Substitutions in a minibinder against an archaeal cyclophilin-like protein

The starting design was a 63-residue, four-helix minibinder lying across strands and loops of an archaeal cyclophilin-like domain-containing protein. All structures were modeled, so every effect on binding described here is a prediction, not a measurement.

Target sequence: MAEEVTSQKWNRVIFNFGTGESEWEVRGVLRSLRRMARAIFASLPIETEALSFDGREVLIRLDESLRGEFSKEDRIHRAEEGSIIYRPQLPALSLYSEYREIYEPVEKLGEIQRDSLESLQKVCSESALLYVEMVSGEEE

Starting binder: MSEYYRKFEEVLRRIDAMTREEKRAEIRRLNSDPEFLRIAREAQEEAQRKGISLHARLFARLR

Here is the predicted structure of the unmutated complex.
């Protein structure tokens, strides 16, 4: 019913980034209608490293088992501020703190919650290399 | 391949072999090290100038 629909939109993920001295909690949601969003959510908790680039993007390494096939129908051309983007060929997730045009084989899986955008911007600006723990944000 | 790019790859390879606790501690140490921060910045800037996907190259080499 409504809870089930909301729960699918509520596939909440918490990204706990850290440099050792600083930590940031970034909250987002994964679209449960997307197969790879479900696969990533089912793999939680994930502990891995992330690379930060030029203040606009943080790239989170995913396990090889989460590699996907390239699909032209899933390609997007724009990442809005707060987009969670899946890069099937790495595999990896990119979190964007700013709007960007994208011409690569990527799929949008979700969005960062508005109240976490400031923290995401700090993550993208503070360090080239971070530790990240991804955990379920669902209350069950 | 520049010296900065190679040094950055070596760091990532070393971290990939670490346990969870070791990895977290090493990342903390590296983020307090101005030399590492310089190496990482230079490697990224070089990749951008040369049109090389730093993401794909670094992750492929960590396998």
């Amino acid at each position: 019913m409504a809870e089930e629909v909301t729960s699918q939109k509520w596939n909440r993920v918490i990204f706990n980034f850290g440099t050792g001295e600083s930590e940031w909690e970034v909250r987002g949601v994964l679209r449960s209608l997307r197969r790879m969003a479900r696969a990533i959510f089912a793999s939680l908790p994930i502990e891995t490293e992330a690379l930060s680039f030029d203040g606009r993007e943080v790239l989170i390494r995913l396990d090889e088992s989460l590699r996907g096939e390239f699909s032209k129908e899933d390609r997007i051309h724009r990442a809005e501020e707060g987009s969670i983007i899946y890069r099937p060929q790495l595999p990896a997730l990119s979190l964007y703190s700013e709007y960007r045009e994208i011409y690569e084989p990527v799929e949008k899986l979700g969005e960062i919650q508005r109240d976490s955008l400031e923290s995401l911007q700090k993550v993208c600006s503070e360090s080239a290399l971070l530790y990240v723990e991804m955990v379920s944000g669902e209350e069950e | 391949m520049s010296e900065y790019y190679r040094k950055f790859e070596e760091v990532l390879r070393r971290i990939d072999a670490m346990t969870r606790e070791e990895k977290r501690a090493e990342i903390r140490r590296l983020n307090s090290d101005p030399e590492f921060l310089r190496i990482a910045r230079e490697a990224q800037e070089e990749a951008q100038r040369k049109g090389i996907s730093l993401h794909a190259r670094l992750f492929a080499r960590l396998r």

The binder's second helix rested on target T19, L129 and Y131, and its fourth covered target L51, F53 and L59. Salt bridges joined binder D16, R20 and K23 to target R61, E47 and E49, respectively. Each mutant was compared with the parent sequence, meaning the best design up to that point.

H55K replaced a fourth-helix histidine that lay against target F53, E57 and L59. Its predicted influence on binding was neutral, and it was not kept. The lysine retained those contacts and formed a salt bridge with target E57, but nearby target R87 may have offset the gain through repulsion.

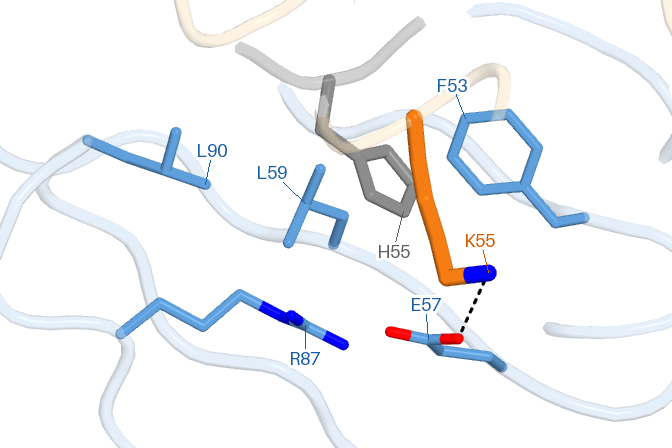
H55K with target F53, E57, L59, R87 and L90; in close-ups the old side chain is gray, the new one orange and target residues blue. In every panel, a dashed line is a polar contact in that particular model; the discussion ignores those that don't recur across predictions.

I27Y changed a second-helix isoleucine nestled among target T19, L129, L130 and Y131. The mutant came out behind the parent in the predictions. Tyrosine lost the contact with T19, suggesting that a compact, branched side chain fitted better.

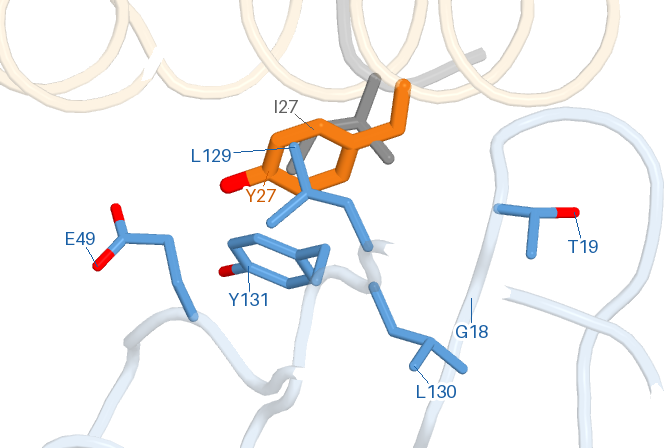
I27Y with target T19, L129, L130 and Y131.

S53N altered a loop serine with no steady hold on the target. Calculations indicated that it strongly favored complex formation, and it became the parent sequence. The asparagine only grazed target E104, while binder Q44 left target F53 for a hydrogen bond to the S52 backbone. These small changes did not readily explain the gain.

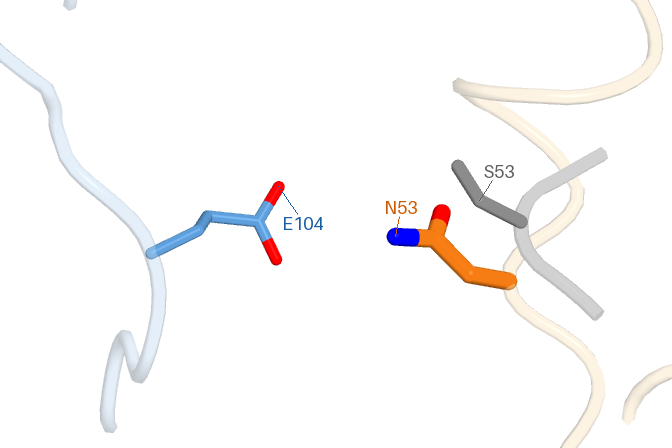
S53N with target E104.

S32R replaced a second-helix serine that just brushed target E21. It was predicted to weaken binding. Arginine made a salt bridge with E21, but binder R28 lost its hydrogen bond to the target G20 backbone. An exposed charge pair may have been poor compensation, though other contacts also changed.

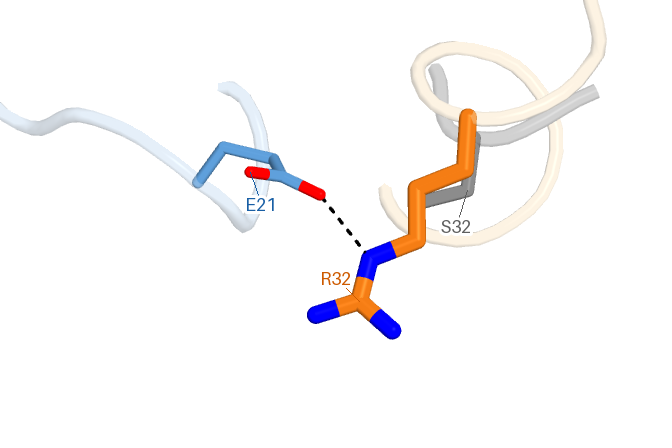
S32R with target E21.

N53Q lengthened the loop asparagine at the edge of target E104. Computed binding was weaker. Glutamine only skimmed target R100 and E101, leaving the preference for asparagine without a clear explanation.

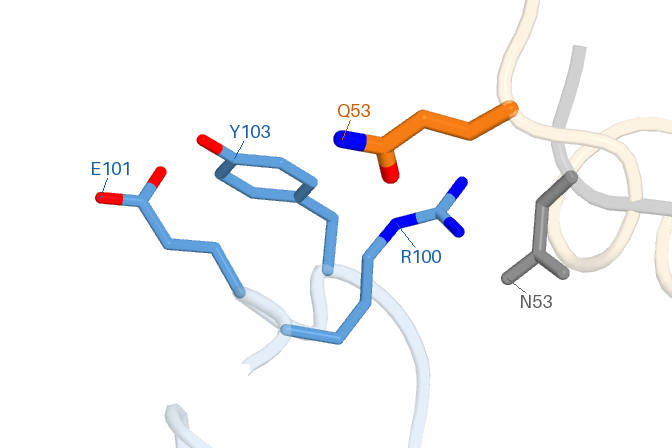
N53Q with target R100, E101 and Y103, the old binder overlaid on the new pose.

R24Y removed a second-helix arginine that formed a salt bridge with target E47 and both contacted and hydrogen-bonded to Y131. The substitution disfavored binding in the model. Tyrosine instead met target L129 and hydrogen-bonded to E49, the binder shifted, and the bridge from binder D16 to target R61 broke. This rearrangement probably contributed to the loss.

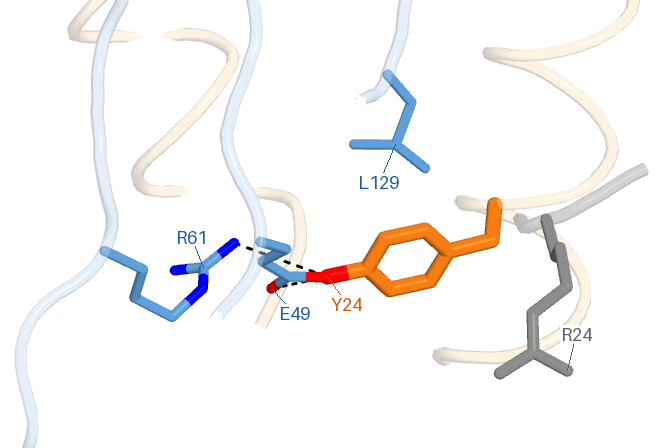
R24Y with target E49, R61 and L129, the old binder overlaid on the new pose.

H55I exchanged the histidine, which in this parent leaned on target F53. The mutant was predicted to fall far behind the parent. Isoleucine reached target L51 as well as F53, so added hydrophobic contact was evidently not enough.

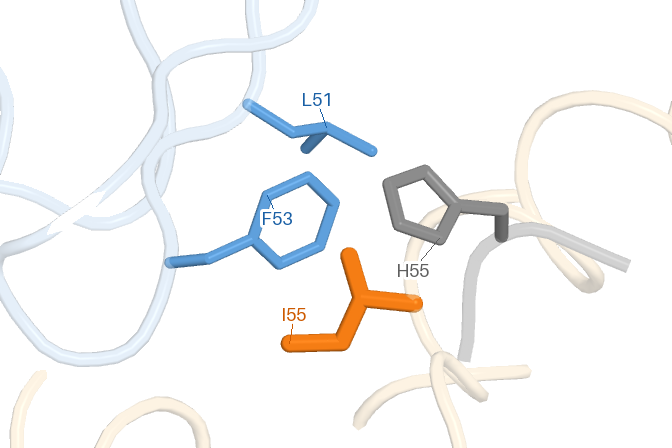
H55I with target L51 and F53, the old binder overlaid on the new pose.

R63Y replaced the binder's terminal arginine, which formed a salt bridge with target E64. By calculation, it strongly disfavored complex formation. Tyrosine found no steady partner, and binder R28 lost its bond to the target G20 backbone. Losing a positive charge beside this acidic loop was a plausible cause.

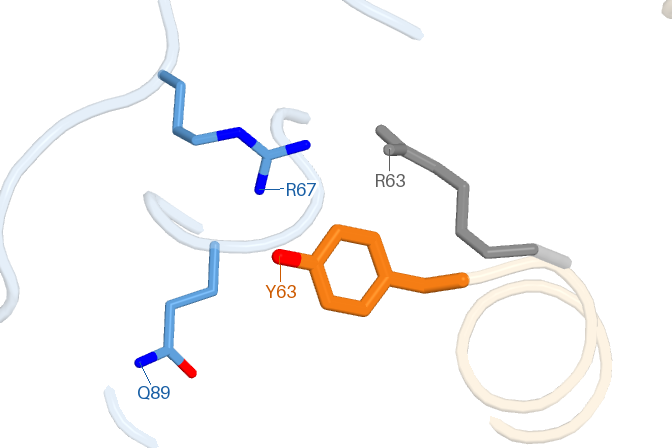
R63Y with target R67 and Q89, the old binder overlaid on the new pose.

H55P substituted proline for the histidine resting on target F53. It was predicted to strengthen binding greatly, and S53N/H55P became the parent sequence. Proline sat against target L51, F53 and L59, and binder N31 gained a hydrogen bond to the target T19 backbone. Proline is well suited to a helix's first turn, and its rigid ring may have fitted this patch in a way that lysine and isoleucine could not.

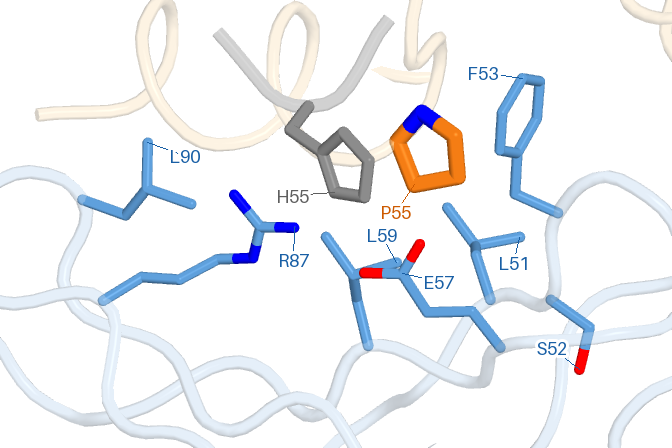
H55P with target L51, F53, L59 and neighboring residues.

F8A shortened a first-helix phenylalanine that touched target L51. The calculation gave weaker binding. Alanine no longer reached the target, probably leaving the hydrophobic patch less well covered.

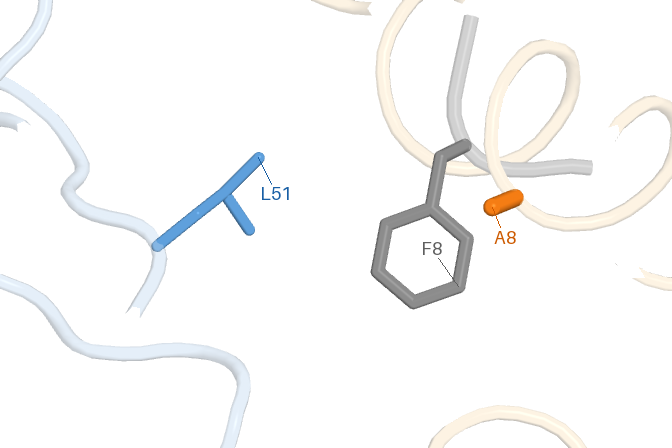
F8A with target L51.

L37F enlarged a third-helix leucine in faint contact with target A128. It was predicted to disfavor binding strongly. Phenylalanine made no lasting target contact, and binder F8 came away from target L51, so the larger ring may have disturbed the binder's own packing.

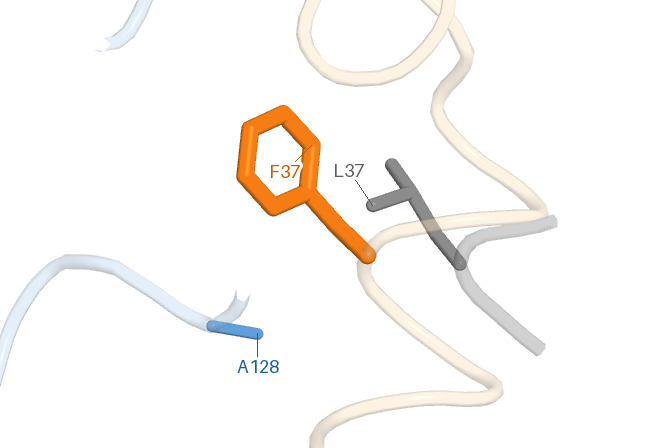
L37F with target A128.

F36M replaced a third-helix phenylalanine lying on target L129. The mutant came out level with the parent in the predictions and was not kept. Methionine lost the contact, but binder L12 moved against L129, perhaps compensating.

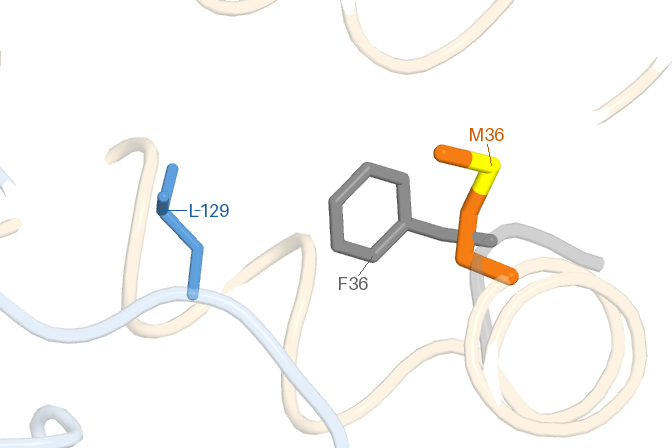
F36M with target L129.

R24F changed the arginine that, in this parent, simply lay against target Y131. Calculations indicated that it was neutral toward complex formation, and arginine stayed. Phenylalanine preserved the Y131 contact that tyrosine had lost in an earlier parent, suggesting that this packing mattered more here than charge.

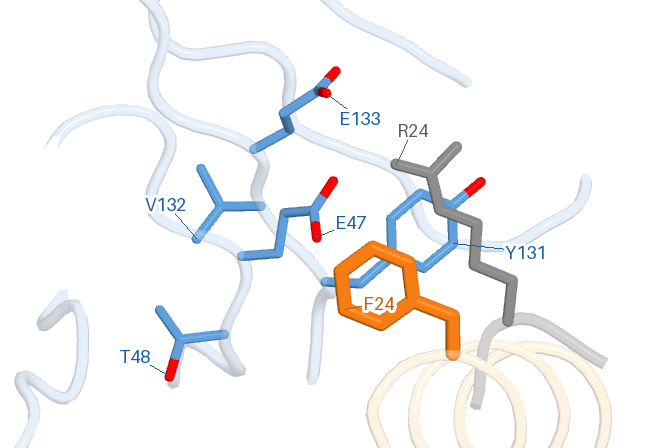
R24F with target E47, Y131 and E133.

L54F replaced a leucine at the start of the fourth helix that grazed target F53. It weakened predicted binding. The new ring made fuller contact with F53, so the contacts did not account for the loss.

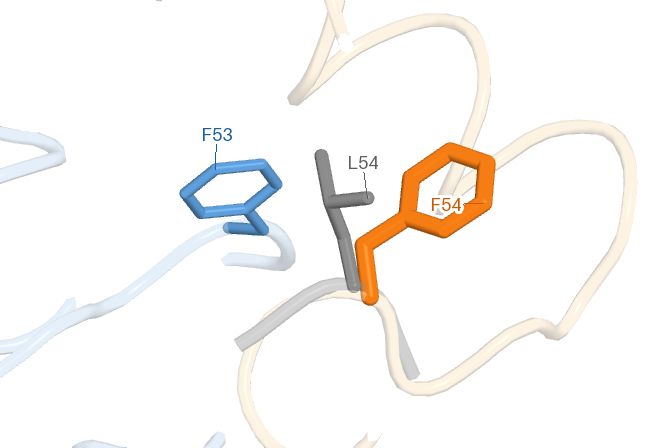
L54F with target F53.

N31Q extended a second-helix asparagine that hydrogen-bonded to the target backbone at T19 and L129. Computed binding was weaker. Glutamine kept the L129 bond and added one to target S127, but touched T19 without bonding to it. The longer amide was probably poorly spaced to bridge the two loops.

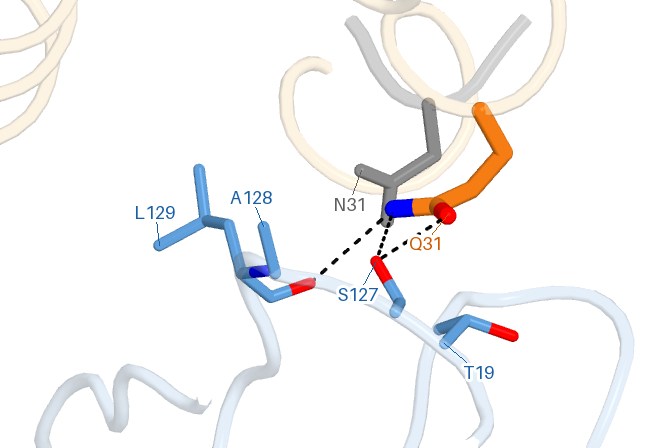
N31Q with target T19, S127, A128 and L129.

I39V trimmed a third-helix isoleucine that had no regular contact with the target. Its modeled influence on binding was neutral, and it was not adopted. Valine also stayed clear of the target, consistent with a conservative change outside the interface.

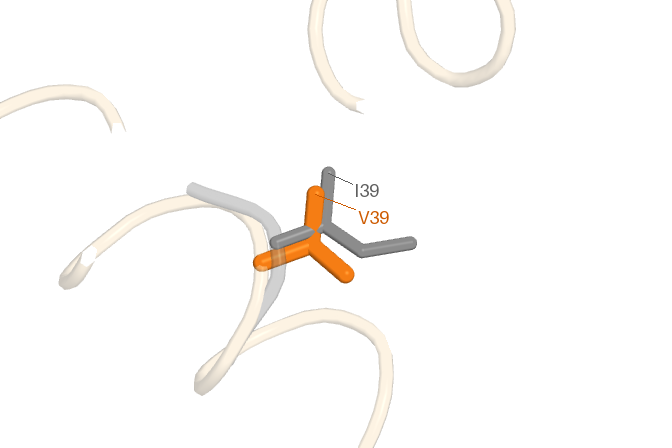
I39V, with no target residue close enough to be drawn.

N31K put a charge in place of the asparagine linking the target T19 and L129 backbones. The mutant was predicted to trail the parent by a wide margin. Lysine formed a salt bridge with target E126 and a hydrogen bond to the S127 backbone, but these apparently could not replace the original bonds, both of which were lost.

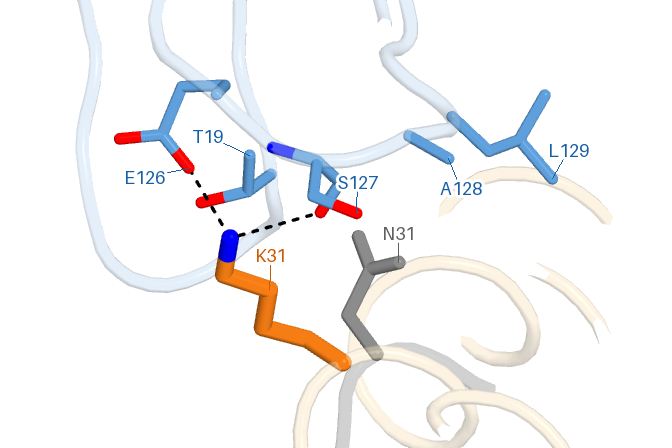
N31K with target T19, E126, S127 and L129.

N31A removed the amide from that same backbone-bonding asparagine. Calculations indicated that it strongly disfavored complex formation. Alanine merely touched target T19. Together with glutamine, which kept one original bond and suffered less, this pointed to the paired hydrogen bonds as the source of asparagine's value.

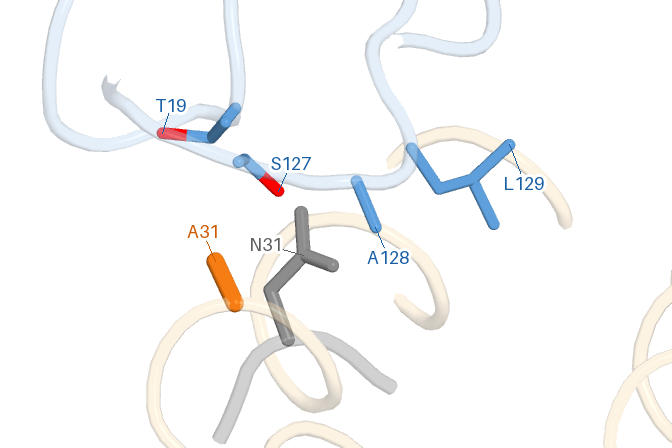
N31A with target T19, S127, A128 and L129.

The best design overall was S53N/H55P, predicted to bind far better than the start, with a confidently modeled interface. In its model, binder N53 hydrogen-bonded to target E57, and binder A47 and Q48 joined P55 around target F53.

Final binder: MSEYYRKFEEVLRRIDAMTREEKRAEIRRLNSDPEFLRIAREAQEEAQRKGINLPARLFARLR

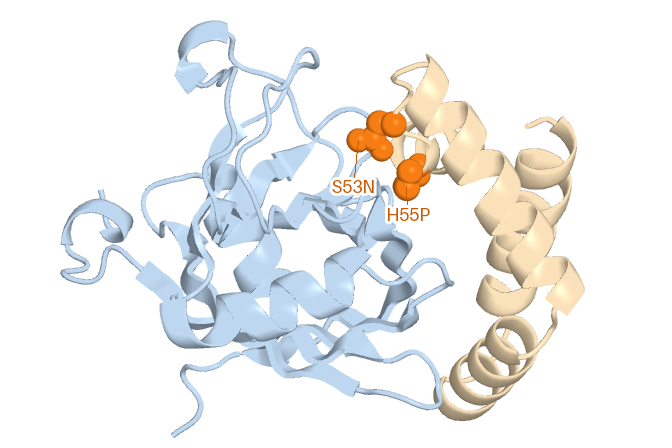
The final complex, with the target pale blue, the binder pale orange and the side chains changed by S53N/H55P as orange spheres.

For this target, the predictions favored close hydrophobic cover of two patches, with a precise polar anchor. The patch at target L51, F53 and L59 was best served by proline at binder position 55 and a large nonpolar side chain at 8, alongside the untested F59. The patch at target L129 and Y131 preferred isoleucine to tyrosine at binder position 27, and accepted arginine or phenylalanine at 24. The anchor was binder N31, bonding to the backbones of two target loops. Asparagine was also favored at binder position 53, and arginine at 63, while 36 and 39 tolerated the nonpolar replacements tried.

The predictions argued against replacing N31, placing isoleucine at 55, and introducing aromatic rings at binder positions 27, 37, 54 or 63, or tyrosine at 24. New salt bridges brought no predicted gain in any mutant that placed one at the substituted site, so preserving fit and backbone hydrogen bonds looked more useful than adding charge.